# Fitting a minibinder to phosphoglycerate mutase

A protein surface rich in charged and polar groups is already well served by water. A binder must replace that water with suitable partners while covering whatever nonpolar surface is available. The site considered here, on the glycolytic enzyme phosphoglycerate mutase from Methylococcaceae, poses this problem with a mixture of basic, acidic and uncharged side chains.

The target sequence, which may be one domain of the enzyme: MRSFDRPLRIYLARHGQSELNLQQRISGQADARLSAKGLEQAQALADVLKHETLSAIYSSSLTRATQTAGPAAAMHGLPIQTLDGLREIGLGILEGRHVDERDPEACQLWAARAHDKHRFMVPGAEAYSAFTNRVLSSLEQILANSSGTILLVGHRNTNEVILARLLANDFSGEAEINVKNKYLYAIDWVAKPKVMTIRLGGEHHGRHYPGLRT

The starting minibinder, 93 residues long: SLSRAEVDRLDQAELEAVIEEAFRDFLQAAEDYRAILESGDEDLWDDRMSDQEAFYKYAYRTQVFIASLNRRFGGGALSDILRELAAIKREFQ

Modelled complex:
């Protein structure tokens, strides 16, 4: 467990909408770029953070995550430190496939996986335990080397693992947290961690909600 | 979610109850997915993928649990659920 003698606040964001999200296609480790709306979401993230003093910015090495961190990085004059360990879970033969009736075979396989995602193996996909281990390893590296206030940009499944670790000290990887793009989480990393949820974009842009809103 | 082993240990009444629960989750997911396909809001893409996942997940789960019921206790029960599930799935084809 990290010593709390160096205070740390973590802003945790999911990447903005990608082109594959827009097409209703499965992403995984397919390296999709942000859509036009995703670029707007990246700007909304930077806007919410404009009065912060960030000490570091970390991101998944996938393009959609680095693009989401881009405006904040430029605004704060910081490099984006990419970590392969923060990439989304690999989804093998499902990557790039439609998750609806346009591709019934992929749709069925996706539904079977979603029913039991921690144990069901899609051909070519990453084992869930291997995914969890690399995400937690990357997170522990960040926690050990950081102080002040940082930004971390990840993915739906990646941030689910991170939130469980930070808020509940849960290393199992089996927590289910519905991480959405429209929410930024501000986590005070102390002995009794505290979280605030911040709305990105839309009518309630910048609104703070106590706790973990999902 | 219940593993296959956990489902296979349920008695008939318990299994019928989890099927009805899964089907109600499917009906809610179908309603949410339909609403998102009809809307033009900025939240659609994130909620659309999440709602779409839930729609197909709960359809699959309902079918798997009904298959277990039929395998272990004989068929015929819950035929209205299968009919309605099929009709709703066709709506999105």
């Amino acid at each position: 467990m990290r010593s709390f003698d160096r205070p740390l606040r973590i802003y945790l964001a999911r990447h903005g909408q990608s082109e594959l999200n827009l097409q209703q296609r499965i992403s995984g480790q397919a390296d999709a770029r942000l859509s036009a709306k995703g670029l707007e979401q990246a700007q909304a993230l930077a806007d919410v953070l404009k009065h912060e003093t960030l000490s570091a910015i970390y991101s998944s090495s996938l393009t959609r995550a680095t693009q989401t961190a881009g405006p904040a990085a430029a605004m704060h004059g910081l490099p984006i430190q990419t970590l392969d360990g923060l990439r989304e879970i690999g989804l093998g033969i499902l990557e790039g496939r439609h998750v609806d009736e346009r591709d019934p075979e992929a749709c069925q396989l996706w539904a079977a996986r979603a029913h039991d995602k921690h144990r069901f193996m899609v051909p070519g996909a990453e084992a869930y335990s291997a995914f969890t281990n690399r995400v937690l390893s990357s997170l522990e590296q960040i926690l050990a080397n950081s102080s002040g206030t940082i930004l971390l940009v990840g993915h739906r499944n990646t941030n689910e693992v991170i939130l469980a670790r930070l808020l509940a000290n849960d290393f199992s990887g089996e927590a289910e947290i519905n991480v959405k793009n429209k929410y930024l989480y501000a986590i005070d990393w102390v002995a009794k961690p505290k979280v605030m949820t911040i709305r990105l974009g839309g009518e309630h842009h910048g609104r703070h909600y106590p706790g973990l809103r999902t | 979610s219940l593993s296959r082993a956990e489902v296979d240990r349920l008695d008939q009444a318990e299994l019928e109850a989890v099927i009805e629960e899964a089907f109600r989750d499917f009906l809610q997911a179908a309603e949410d997915y339909r609403a998102i396909l009809e809307s033009g809001d900025e939240d659609l893409w994130d909620d659309r993928m999440s709602d779409q996942e839930a729609f197909y997940k709960y359809a699959y789960r309902t079918q798997v649990f009904i298959a277990s019921l039929n395998r272990r206790f004989g068929g015929g029960a819950l035929s209205d659920i299968l009919r309605e599930l099929a009709a709703i799935k066709r709506e999105f084809q």

All structures and changes in binding described here are computed predictions, not measurements. Each trial alters the current lead, the best design so far, and is compared with it.

## Trial 1: M49F

Met49, in the binder's third helix, rests against target Gln24 and Val99. With the M49F swap, the complex is predicted to form far less readily. No reliable binding pose emerges, so the cause is uncertain; in this design, a rigid ring may fit poorly where flexible methionine sits. Met49 stays.

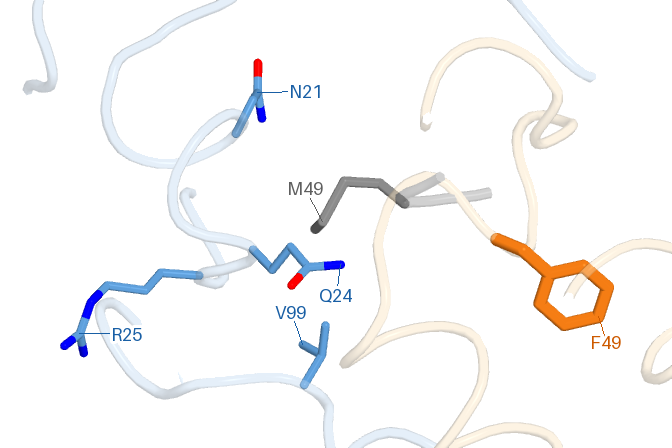
M49F overlaid on the earlier pose near target Asn21, Gln24, Arg25 and Val99, with the old side chain gray, the new one orange and target residues blue. Only one of the repeated predictions is pictured each time, with dashes for its possible hydrogen bonds; a bond that most other predictions lack is treated as absent in the text.

## Trial 2: Q93D

The binder's terminal Gln93 lies against target Glu101. After Q93D, the modelled interface is plausibly less stable. The variant cannot be placed with confidence, but repulsion between aspartate and Glu101 is a reasonable guess. Gln93 is retained.

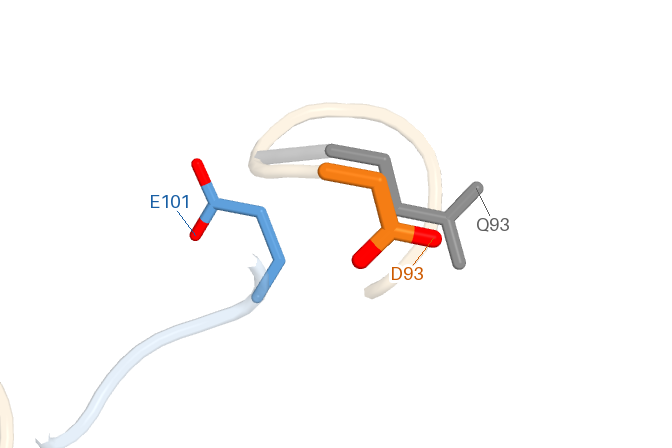
Q93D overlaid on the earlier pose beside target Glu101.

## Trial 3: Q52R

Binder Gln52, in helix 3, touches target Val99 and hydrogen-bonds to Asp100. With Q52R, predicted binding goes up sharply. Arginine forms a salt bridge with target Asp100 and a hydrogen bond to Gln24, though it approaches the like-charged Arg102. The pose also shifts, and binder Met49 leaves target Val99, so the gain may reflect repositioning as well as charge pairing. This variant becomes the current lead.

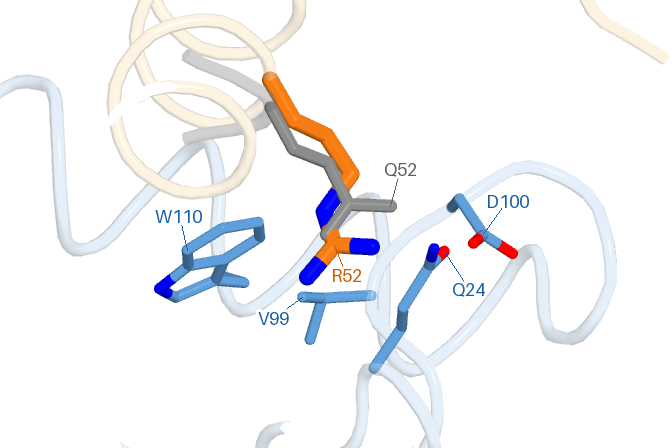
Q52R with target Gln24, Val99, Asp100 and Trp110.

## Trial 4: W45Q

Trp45, early in binder helix 3, lies across target Gln17, Asn21 and Asn181. If the binder undergoes W45Q, the complex is expected to form less readily. Glutamine only grazes target Gln17 and Leu22. A new hydrogen bond from binder Ser1 to the backbone of target His115 apparently cannot make up for losing the broad indole surface. Trp45 stays.

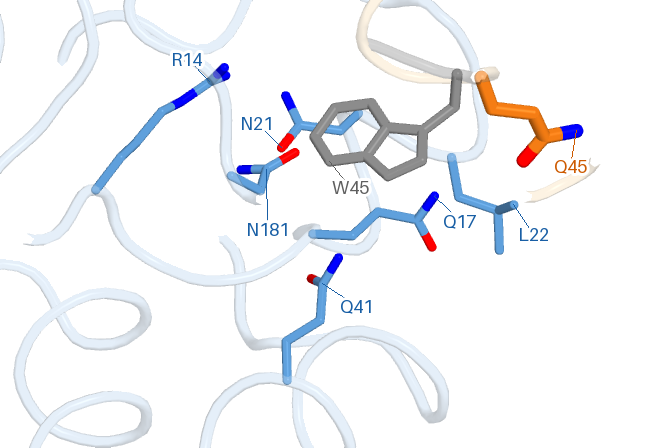
W45Q with target Gln17, Asn21, Leu22 and Asn181.

## Trial 5: D47E

Binder Asp47, in helix 3, forms salt bridges with target Lys180 and Lys182. After D47E, the predicted interface is plausibly more stable. Glutamate still rests on Lys180 but pairs only with Lys182. Meanwhile, binder Met49 gains contact with target Gln24, and binder Arg52 bonds to that residue's backbone. The extra methylene may let the helix settle more comfortably. Glu47 is carried forward.

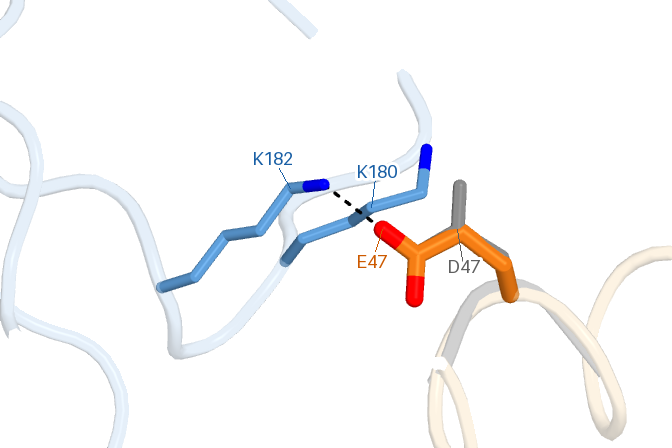
D47E with target Lys180 and Lys182.

## Trial 6: R52Q

Binder Arg52 pairs with target Asp100 and bonds to the Gln24 backbone, close to target Arg102. With R52Q, predicted binding stays about level. Glutamine merely brushes target Val99 and Asp100. Relief of repulsion may offset the lost bonds, and arginine seems to matter less now that Glu47 is present. The current lead keeps Arg52.

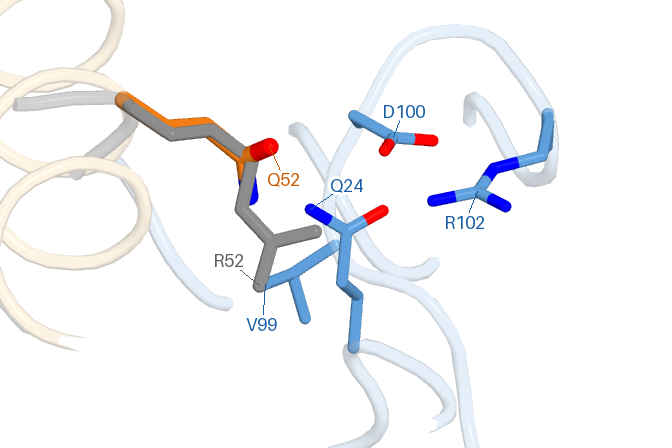
R52Q with target Gln24, Val99, Asp100 and Arg102.

## Trial 7: M49F

Binder Met49, now accompanied by Glu47 and Arg52, contacts target Gln24. Given M49F, the complex is predicted to form far less readily. Again there is no dependable pose, suggesting that these neighbours are not enough to accommodate the ring. The swap is dropped.

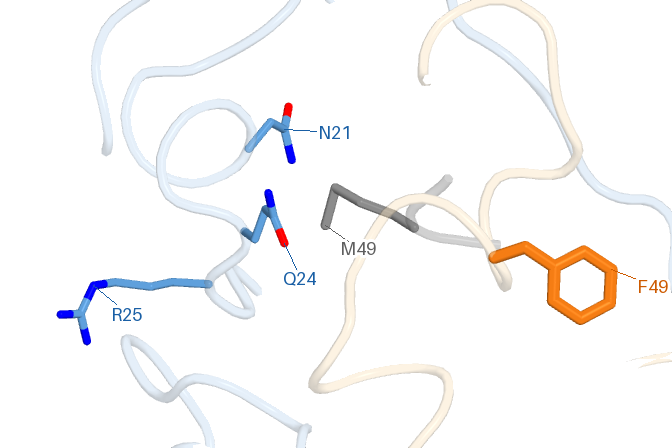
M49F overlaid on the earlier pose near target Asn21, Gln24 and Arg25.

## Trial 8: E42D

Glu42, in a binder loop, just reaches target Lys37. The computed interface after E42D is plausibly less stable. The shorter aspartate has no lasting target contact, and binder Met49 and Arg52 lose their contacts with target Gln24. A small change at the edge may thus disturb the seating of the helix. Glu42 remains.

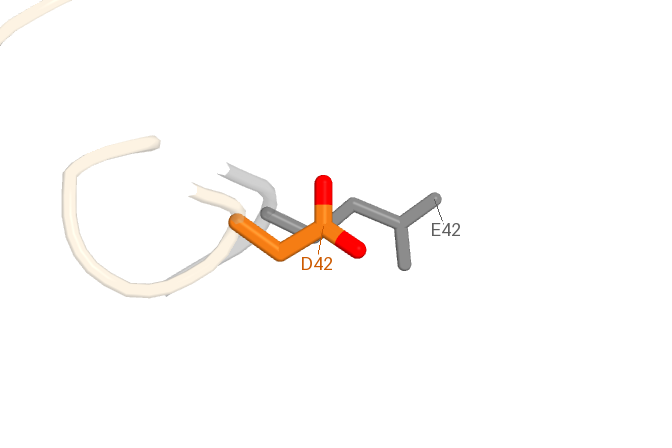
E42D, with no target residue near enough to be drawn.

## Trial 9: Y60M

Binder Tyr60, in helix 3, covers target Gln108, Ala111, Ala112 and His115. With Y60M, predicted binding falls steeply. No trustworthy pose is available, but a slender methionine probably cannot cover this helical patch as a flat ring does. Tyr60 is kept.

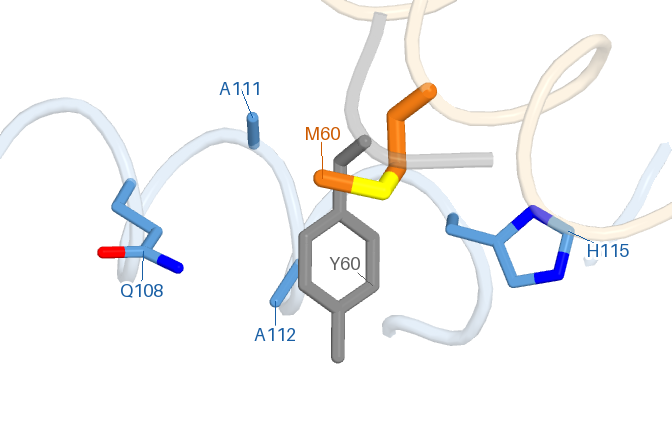
Y60M with target Gln108, Ala111, Ala112 and His115.

## Trial 10: W45F, K57E and R61Q

Along binder helix 3, Trp45 touches target Gln17, Asn21, Lys37 and Asn181. Binder Lys57 rests on target Ala114 and His115, and binder Arg61 hydrogen-bonds to that histidine. With W45F, K57E and R61Q together, the complex is expected to form far less readily. The pose is uncertain. A smaller ring, a reversed charge and a shorter hydrogen-bond donor could each contribute, and this trial cannot separate them. None is adopted.

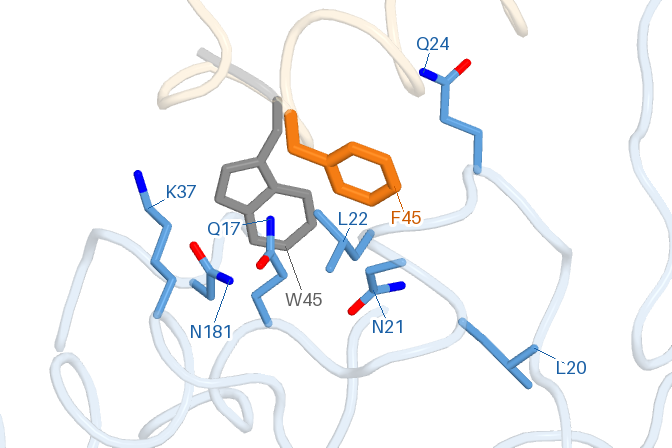
W45F overlaid on the earlier pose near target Gln17, Asn21, Lys37 and Asn181.

## Trial 11: F65W

Binder Phe65, farther along helix 3, leans on target His115. After F65W, the modelled interface is plausibly more stable. Tryptophan touches the same residue, so the contacts alone do not explain the gain, though its larger ring may cover the histidine better. Trp65 joins the current lead.

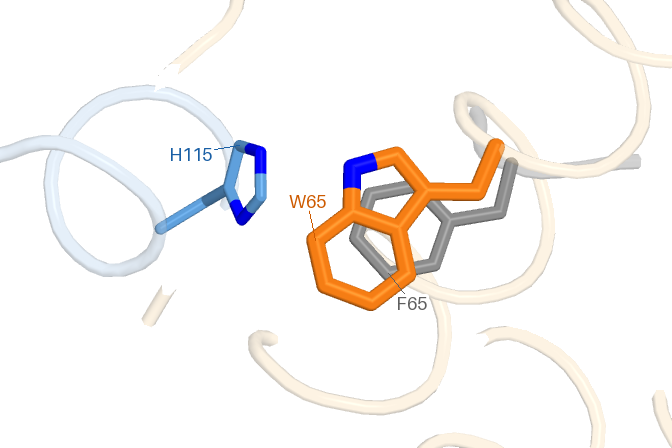
F65W with target His115.

## Trial 12: R52Q

With Trp65 in place, binder Arg52 still engages target Gln24 and Asp100 near Arg102. On making R52Q, predicted binding is essentially unchanged. Glutamine now hydrogen-bonds to the backbone of target Val99, which, with reduced repulsion, may compensate for the lost bonds. The current lead stands.

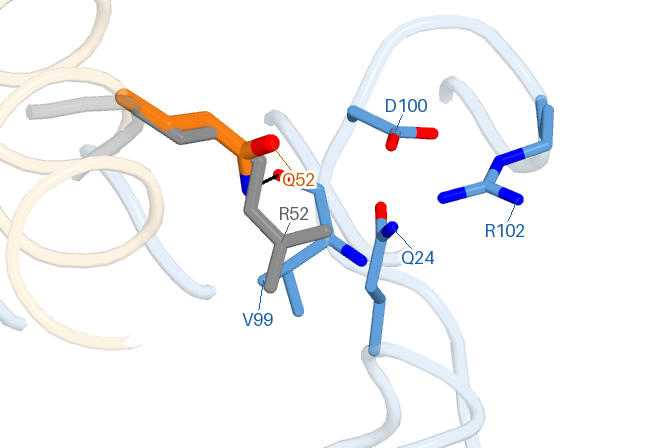
R52Q beside target Gln24, Val99, Asp100 and Arg102.

## Trial 13: R61H

Binder Arg61 lies against target His115 and hydrogen-bonds to both its side chain and its backbone. If the binder undergoes R61H, the complex is predicted to form far less readily. There is no reliable pose to inspect, but histidine probably lacks the reach and multiple donors needed for both bonds. Arg61 stays.

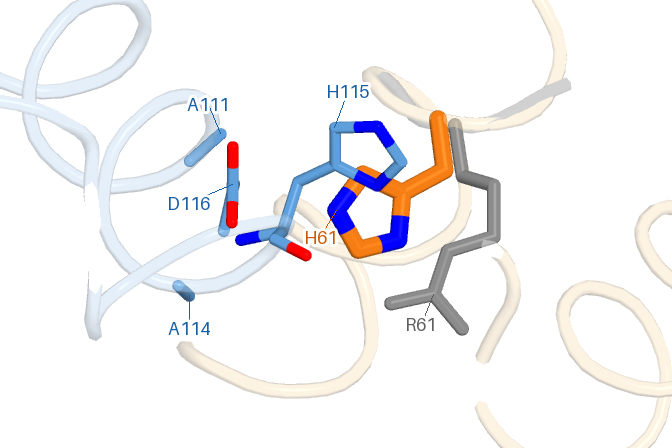
R61H overlaid on the earlier pose near target Ala111, Ala114, His115 and Asp116.

## Trial 14: D46L, E47Q and R61S

Binder Asp46 pairs with target Arg14, touches Lys180 and bonds to the Asn181 backbone. Binder Glu47 pairs with target Lys182, while binder Arg61 holds target His115. After D46L, E47Q and R61S, the predicted interface is plausibly far less stable. No convincing pose results. Removing polar partners at two separate parts of the site is a likely cause, although no single swap can be blamed. All three are discarded.

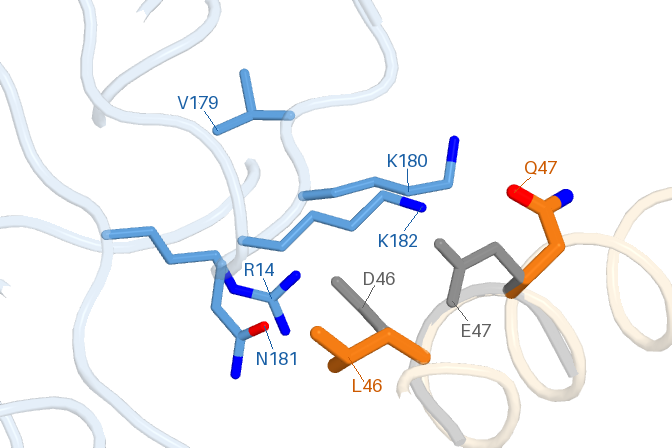
D46L and E47Q overlaid on the earlier pose near target Arg14, Lys180, Asn181 and Lys182.

## Trial 15: R4D, M49F and R52Q

Arg4, in binder helix 1, has no consistent target contact. Binder Met49 touches target Asn21 and Gln24, and binder Arg52 engages target Gln24 and Asp100. With R4D, M49F and R52Q together, predicted binding goes up.

Asp4 touches and hydrogen-bonds to target His115, Phe49 settles against target Ile26 and Trp110, and Gln52 bonds to the backbone of target Val99. Binder Asp46 also gains packing against target Asn181, and binder Glu53 a hydrogen bond to target Trp110. Phenylalanine, unfavorable twice on its own, may reach its nonpolar partners only in this altered background, but credit cannot be assigned to one swap. All three are kept.

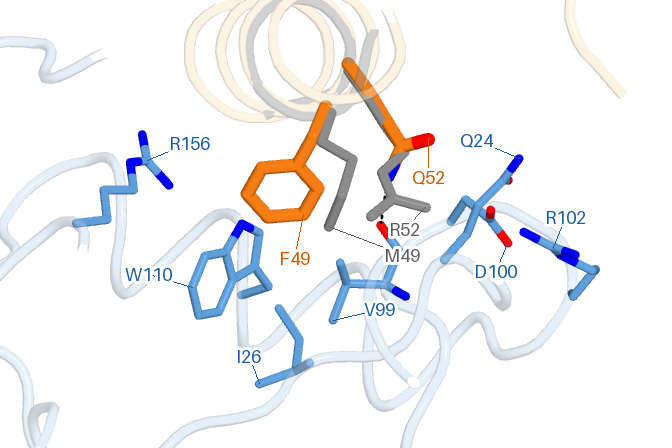
M49F and R52Q with target Gln24, Ile26, Val99, Asp100 and Trp110.

## The design with R4D, D47E, M49F and F65W

The best design overall comes from trial 15: SLSDAEVDRLDQAELEAVIEEAFRDFLQAAEDYRAILESGDEDLWDERFSDQEAFYKYAYRTQVWIASLNRRFGGGALSDILRELAAIKREFQ

Position 52 has returned to glutamine, leaving four differences from the start. The design is predicted to bind far better than the starting one, and its interface is modelled with confidence.

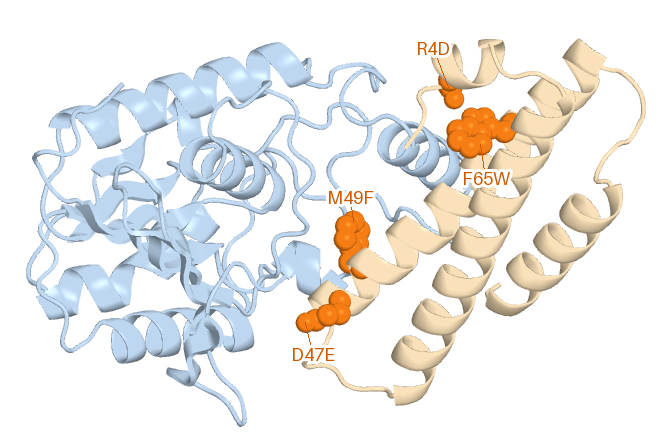
The whole final complex, with the target pale blue, the binder pale orange and side chains that differ from the start as orange spheres.

## What this target wants from a binder

The predictions favor an interface carried mainly by helix 3, with acids near its beginning: binder Asp43, Asp46 and Glu47 pair with target Lys37, Arg14 and Lys182, respectively. Glutamate is preferred to aspartate at binder positions 42 and 47, and broad tryptophan to glutamine at 45.

In the middle, binder Glu53 pairs with target Arg156 and binder Tyr56 lies on target Asp100 and Cys107, though neither is varied here. Binder position 52 accepts arginine or glutamine in designs carrying Glu47. At position 49, phenylalanine is favored only as part of the final combination.

Farther along, the predictions favor surrounding target His115 with binder aromatics at 60 and 65, a long hydrogen-bond donor in Arg61, and possibly Asp4. They disfavor losing the rings at binder positions 45 and 60, shortening Arg61, and placing an acid at 93 beside target Glu101.